Target: the bacterial thiamine biosynthesis protein ThiS.

Target sequence: MPHGHVEVHVNGRPQDVPPDTSVRELLARLGIAGERIAVAVNRSVVPRSAFDTHQLAAGDRVEILEAVGGG

Starting nanobody, numbered sequentially along its chain: QVQLQESGGGLVQPGGSLRLSCAASGDISSMKQLGWYRQSPGKQRELVATILSSGLLLHVYSVKGRFTISRENAKNAWYLQMNSLKPEDTGVYYCHAKKSKTDESWGQGTQVTVSS

Predicted structure:
């Protein structure tokens, strides 16, 4: 693991990111984009308005999800 | 904290269907998230689908088009309709309810086995 990087888990797979990487930066690193992308961190859904400010920590469990309209 | 109990698991052939139910001991209308997780042997528990208080439905991409989450507030229940089941869907399915970051509840789990 590179010095200064932390490990998070994305959909159950390990991913190394710099410290204080935001949810938005994680998505960019993974090449993930779209209007229907939703993200949960440690079982809490992160609203899209918080993608730029929600910083990831070592050991965080990130789930990338598809959002569909209310049923 | 509410008490949660799953039902509807079982053994099914590939391509088959199951409907999981989660019954809560109390009112679910104020929950921020109602969901389903699954855990395969040797793997971490993973989110399958969740309903937000806004009514928005979220599904993991691997179940897109096959699984549908729904809720029934009058019965304090929510469901996971699982169609076109695959062997990789095998695992213990847990229902999950979250009221806040520190107030969440889990069921005890129901086994789903997809095998010929």
């Amino acid at each position: 693991m590179p010095h200064g990087h932390v490990e998070v888990h994305v959909n159950g797979r390990p991913q190394d990111v710099p410290p204080d990487t935001s949810v938005r930066e994680l998505l960019a690193r993974l090449g993930i984009a779209g209007e229907r992308i939703a993200v949960a961190v440690n079982r809490s859904v992160v609203p899209r308005s918080a993608f730029d400010t929600h910083q990831l920590a070592a050991g965080d469990r990130v789930e990338i999800l598809e959002a569909v309209g209310g049923g | 904290q509410v008490q949660l109990q799953e039902s509807g698991g079982g053994l099914v052939q590939p391509g088959g269907s199951l409907r999981l139910s989660c019954a809560a001991s109390g009112d679910i209308s104020s929950m921020k998230q109602l969901g389903w997780y699954r855990q395969s042997p040797g793997k971490q528990r993973e989110l399958v689908a969740t309903i937000l208080s806004s009514g928005l439905l979220l599904h993991v991409y691997s179940v897109k088009g096959r699984f549908t989450i729904s809720r029934e507030n009058a019965k304090n229940a929510w469901y996971l309709q699982m169609n076109s089941l695959k062997p990789e869907d095998t695992g213990v399915y847990y229902c999950h309810a979250k009221k806040s970051k520190t107030d969440e509840s889990w069921g005890q789990g129901t086994q789903v086995t997809v095998s010929s």

None of these binders has been made or tested, so all structures and binding effects are computed predictions.

## Design 1: L58I

Q: In the binder's CDR2 loop, L58 packs against target A38, V45, L65 and A67. What happens to binding when the binder carries L58I?

A: Binding probably deteriorates sharply, so the starting nanobody remains the current lead. No reliable bound arrangement emerges. Isoleucine branches closer to the backbone than leucine, and this site may lack room for that shape.

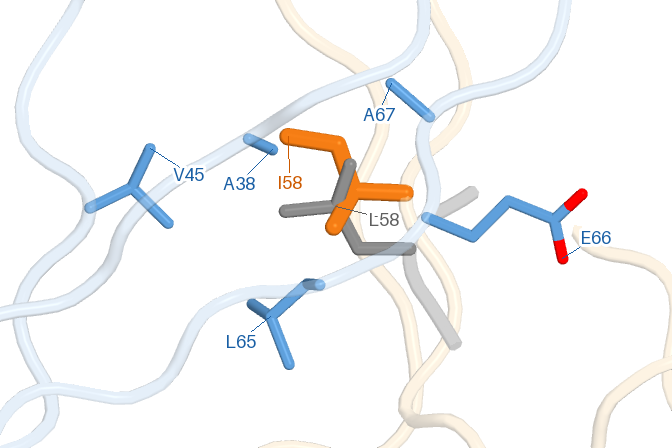
L58I, with the old side chain in gray, the new one in orange, and target A38, V45, L65, E66 and A67 in blue. Only one of the repeated predictions is pictured each time, with dashes for its possible hydrogen bonds; the discussion ignores those that don't recur across predictions.

## Design 2: L56D

Q: Binder L56, in CDR2, rests on target A67. Would L56D hurt the binder's grip?

A: No, predicted binding holds steady, and the current lead stays. Aspartate makes no lasting target contact, which suggests that the leucine's hydrophobic contact contributes little.

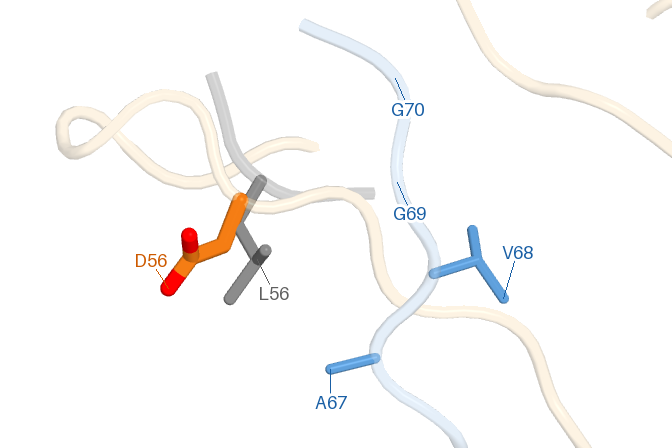
L56D with target A67, V68, G69 and G70.

## Design 3: K98H

Q: The binder's CDR3 residue K98 lies against target R43 and S44. Does K98H affect binding?

A: It seems to: predicted binding weakens greatly, so K98 stays. Histidine finds no stable contact. Binder Q33 also loses its hydrogen bond to the target's V45 backbone, and binder Y61 leaves target I64. Lysine's long, flexible chain may reach a surface that the shorter ring cannot.

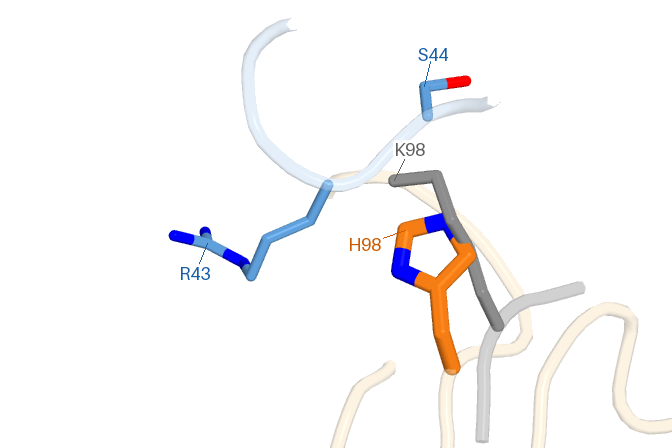
K98H with target R43 and S44.

## Design 4: L58F+E104Y

Q: Binder L58 contacts target A38, V45, L65 and A67, while E104 in CDR3 forms a salt bridge with target R43. Does L58F+E104Y enhance binding?

A: No, it is predicted to reduce binding severely, and neither mutation is kept. The complex cannot be modelled with confidence. Phenylalanine may crowd its site, and tyrosine removes the charge needed for the salt bridge, but their effects cannot be separated.

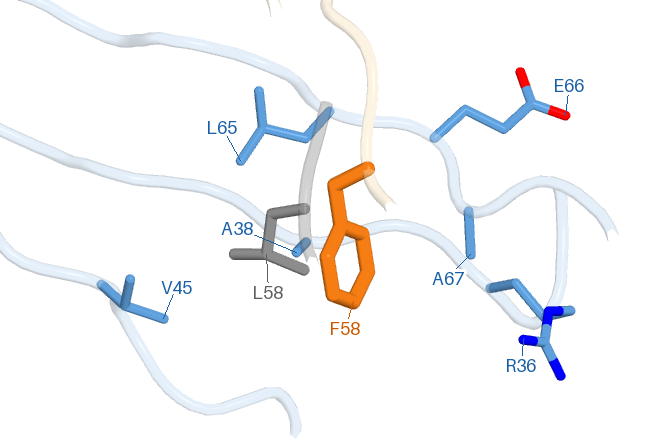
L58F with target R36, A38, V45, L65, E66 and A67.

## Design 5: Q33Y

Q: Binder Q33, in CDR1, hydrogen-bonds to the backbone of target R43 and V45 and packs against V45. If we swap in Q33Y, does the binder hold on any differently?

A: Not really; the predicted hold is about the same, and Q33 stays. Tyrosine touches target S44 and V45, keeping the V45 hydrogen bond but not the one to R43. Elsewhere, binder Q44 gains a hydrogen bond to target R61, but some packing is lost and binder E46 approaches the like-charged target E63. These changes may cancel out.

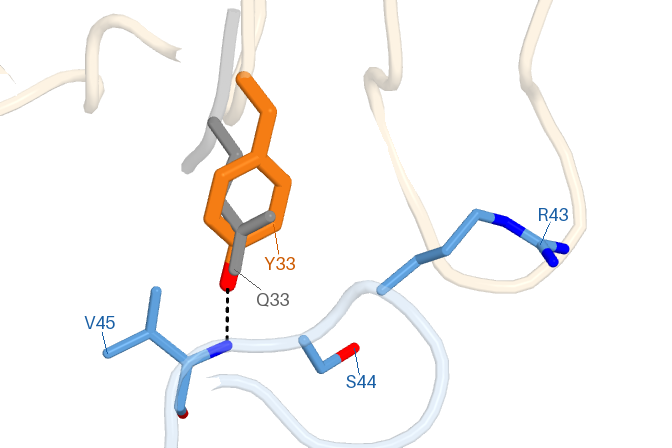
Q33Y with target R43, S44 and V45.

## Design 6: E104D

Q: Binder E104 pairs its negative charge with target R43. What happens to binding with E104D?

A: Binding probably deteriorates, so E104 is retained. Aspartate preserves the salt bridge, but binder K98 loses contact with target S44. The shorter side chain may force CDR3 to shift to reach the arginine.

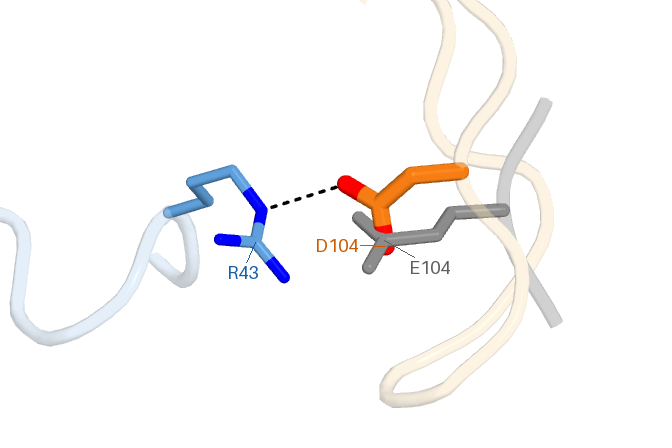
E104D with target R43.

## Design 7: G55A

Q: Binder G55, in CDR2, shares a backbone hydrogen bond with target G71. Would G55A hurt the binder's grip?

A: Yes, it is expected to weaken binding, and G55 stays. Alanine loses that bond and only grazes target G70 and G71. Glycine may permit a backbone shape that an added methyl group disfavors.

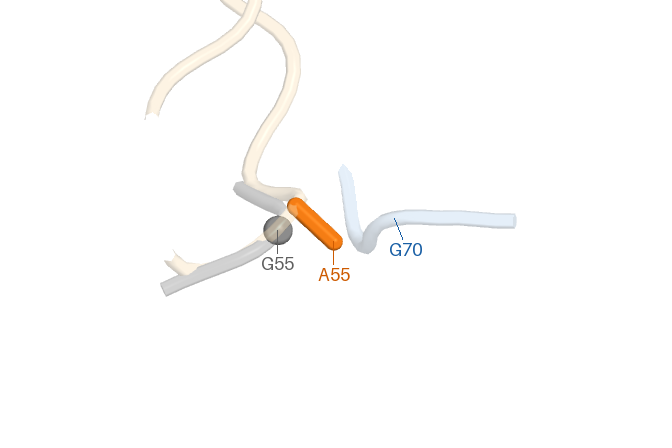
G55A with target G70.

## Design 8: L57W

Q: Binder L57, in CDR2, packs against target V68, and their backbones share a hydrogen bond. Does L57W affect binding?

A: It doesn't appear to in the prediction, so the current lead stands. Tryptophan keeps both interactions. Binder H59 gains packing and a hydrogen bond with target E66, and binder Q44 meets target H9, without evident benefit. Position 57 may matter mainly for its backbone.

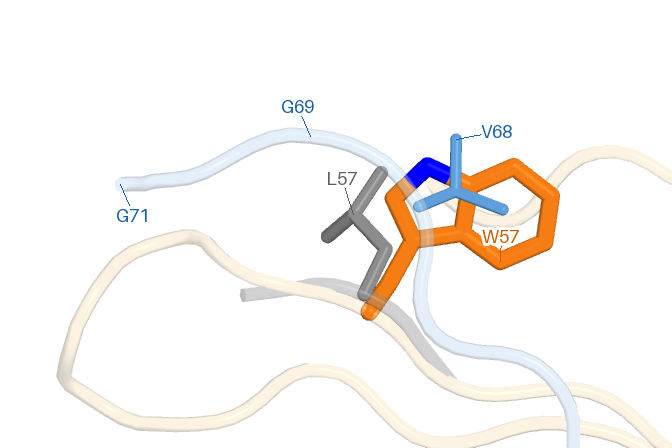
L57W with target V68, G69 and G71.

## Design 9: L52V

Q: Binder L52, in CDR2, sits against target V45. Does L52V enhance binding?

A: Yes, it enhances predicted binding, and this design becomes the current lead. Valine still touches target V45, while binder Q44 gains a hydrogen bond to target R61. A smaller hydrophobic group may let the surfaces settle together, though the local contacts alone do not explain the gain.

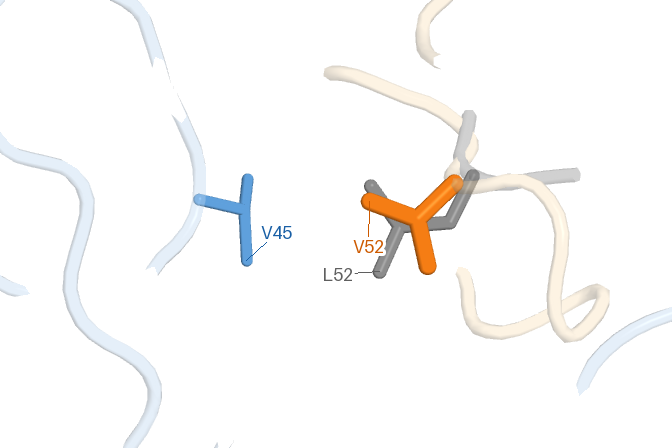
L52V with target V45.

## Design 10: L56I+H59K

Q: In the current lead's CDR2, L56 only brushes target V68, G69 and G70, and H59 shares a backbone hydrogen bond with target E66. If we swap in L56I+H59K, does the binder hold on any differently?

A: Yes, its predicted hold is far weaker, and both mutations are dropped. There is no dependable model of the complex, so contacts cannot show whether the new branching, the new charge or their combination is responsible.

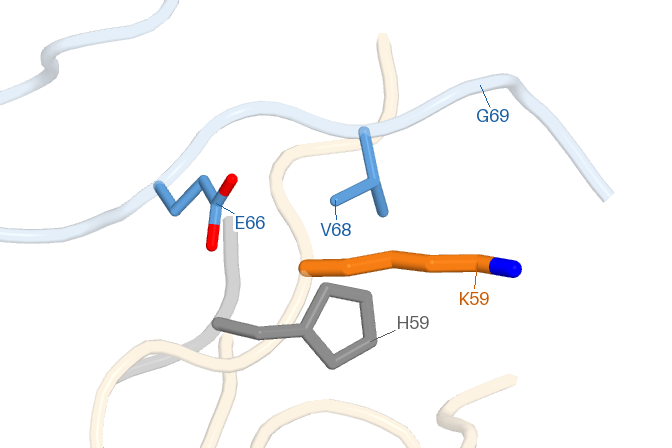
H59K with target E66, V68 and G69.

## Design 11: L57Q

Q: Binder L57 meets target V68 through both packing and a backbone hydrogen bond. What happens to binding with L57Q?

A: Binding probably stays level, and the mutation is not adopted. Glutamine keeps the hydrogen bond but loses the packing, while binder H59 now touches target V68. The backbone bond again seems more important than the side chain.

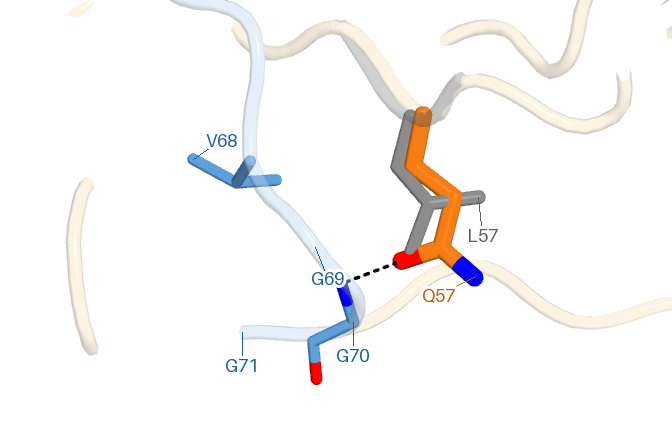
L57Q with target V68, G69, G70 and G71.

## Design 12: L58A

Q: Binder L58 nestles among target A38, V45, L65 and A67. Would L58A hurt the binder's grip?

A: No, it is predicted to improve it, and L58A joins L52V in the current lead. Alanine touches only target L65. Binder Q33 gains contact with target S44 and binder H59 with target V68, while binder Y61 leaves target I37. Given the isoleucine result, this site may be cramped, with a small residue letting its neighbors sit closer.

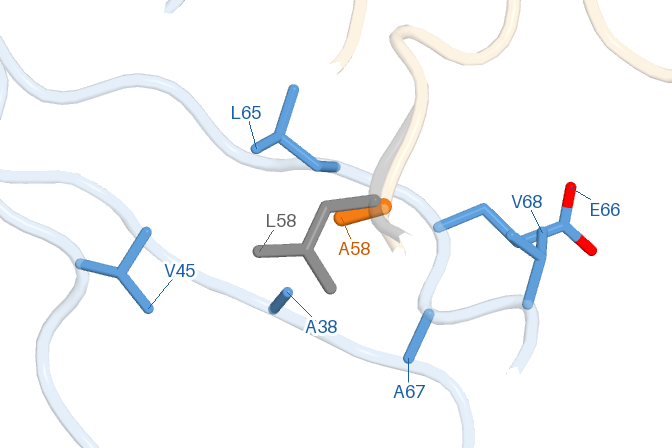
L58A with target A38, V45, L65 and A67.

## Design 13: L56Y

Q: In the current lead, binder L56 leans on target A67. Does L56Y affect binding?

A: It seems to: modelled binding weakens greatly, so L56 stays. Tyrosine reaches target A38 as well as A67, but packing is lost between binder H59 and target V68, and between binder E104 and target R43. Accommodating the ring may displace other parts of the interface.

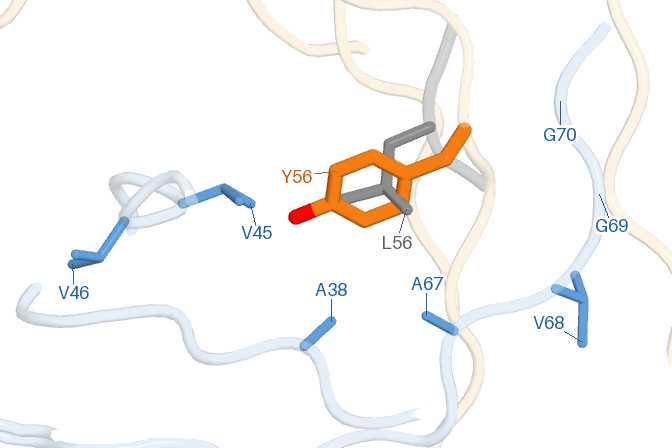
L56Y with target A38, V45, A67 and V68.

## Design 14: H59W

Q: Binder H59 bonds backbone to backbone with target E66 and rests against target V68. Does H59W enhance binding?

A: No, predicted binding is essentially unaltered, and the current lead stands. Tryptophan keeps both interactions, adds another hydrogen bond to target E66 and packs against E66 and A67. Binder A58 also reaches target A67. The contacts do not explain why this brings no gain.

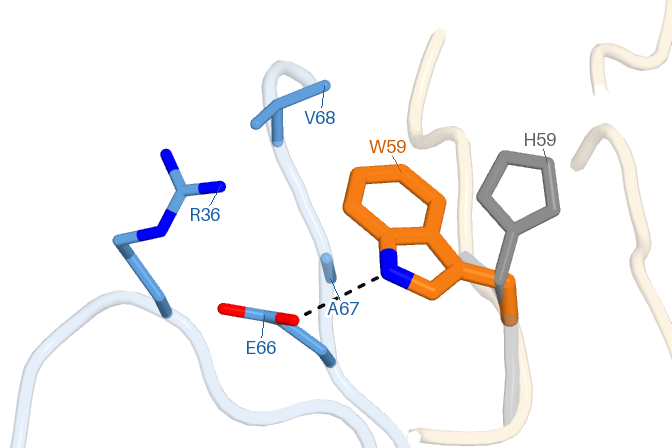
H59W with target R36, E66, A67 and V68.

## Design 15: L57V+H59F

Q: Binder L57 and H59 form backbone hydrogen bonds with target V68 and E66, respectively, and both pack against V68. If we swap in L57V+H59F, does the binder hold on any differently?

A: Yes, it is predicted to hold on better, and both mutations enter the current lead. The backbone bonds persist, and F59 packs against target V68 while V57 does not. Valine may favor an extended backbone, and phenylalanine may suit the hydrophobic V68, but neither can be credited alone.

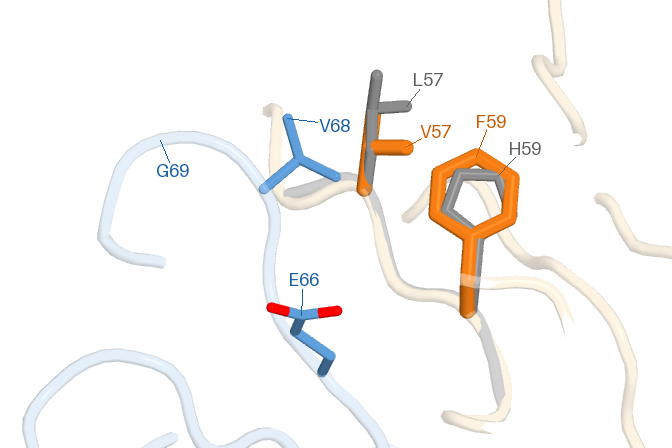
L57V+H59F with target E66, V68 and G69.

## Design 16: H96Y

Q: Binder H96, in CDR3, makes only glancing contact with target R43. What happens to binding with H96Y?

A: Binding probably stays level, so H96 remains. Tyrosine packs against target R43, but binder K98 and E104 stop doing so. The ring seems to trade existing contacts for its own.

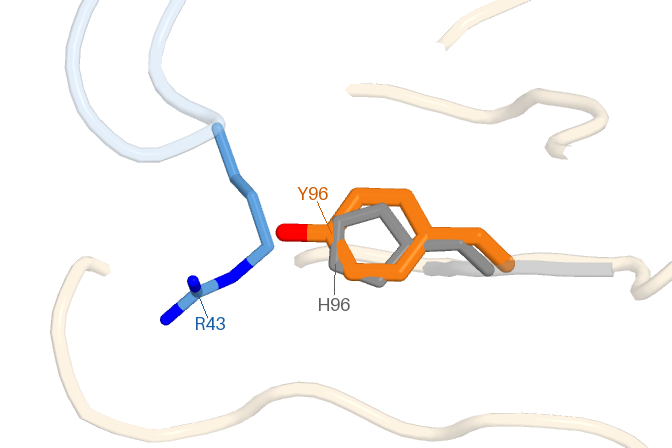
H96Y with target R43.

## Design 17: L56F

Q: Binder L56 now lightly skims target A38, V45 and A67. Would L56F hurt the binder's grip?

A: Yes, it is expected to weaken binding, and L56 is kept. Phenylalanine presses against target A38, A67 and G70. As with tyrosine, fitting an aromatic ring here may cost more than its contacts return.

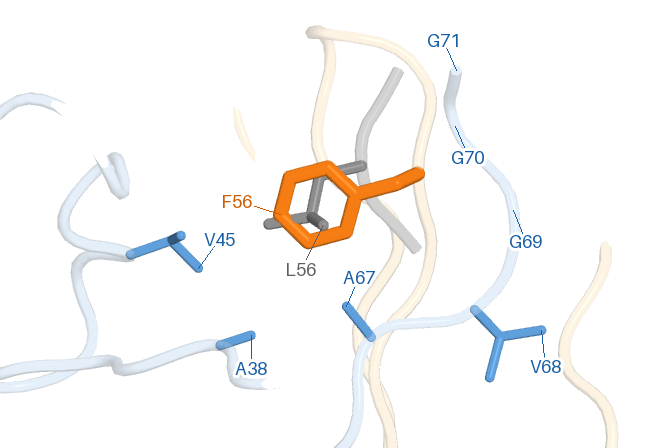
L56F with target A38, V45, A67 and G70.

## The overall lead

The best design carries L52V+L57V+L58A+H59F and is predicted to bind far better than the starting nanobody, with a confidently modelled interface.

Final sequence: QVQLQESGGGLVQPGGSLRLSCAASGDISSMKQLGWYRQSPGKQRELVATIVSSGLVAFVYSVKGRFTISRENAKNAWYLQMNSLKPEDTGVYYCHAKKSKTDESWGQGTQVTVSS

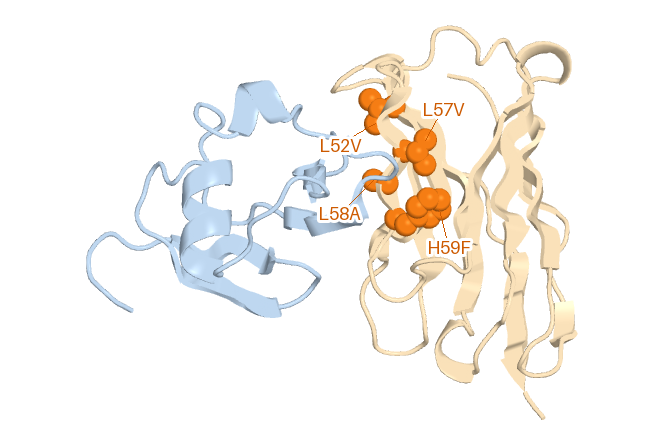
The final complex, with the target in pale blue, the binder in pale orange and the mutated side chains as orange spheres.

## What ThiS wants from a binder

The predictions favor a CDR2 that pairs backbone to backbone with the target, binder 57 with target V68 and binder 59 with target E66. Position 57 tolerates varied side chains, and valine there does best together with phenylalanine at 59. Compact hydrophobic residues are favored nearby: valine at 52 against target V45, and alanine at 58 against target L65. The binder's framework adds L47 against target E63 and L65, and a salt bridge from K64 to target E66.

Around target R43, S44 and V45, the predictions favor a hydrogen-bonding side chain at binder 33 and the long, charged K98 and E104, with binder Y37 and W106 lying against the arginine.

They argue against aromatic rings at binder 56, isoleucine at 58, alanine in place of G55, and shorter replacements at 98 or 104. The pairs L58F+E104Y and L56I+H59K also fare poorly. On this surface, predicted binding seems to depend more on an uncrowded fit than on added contacts.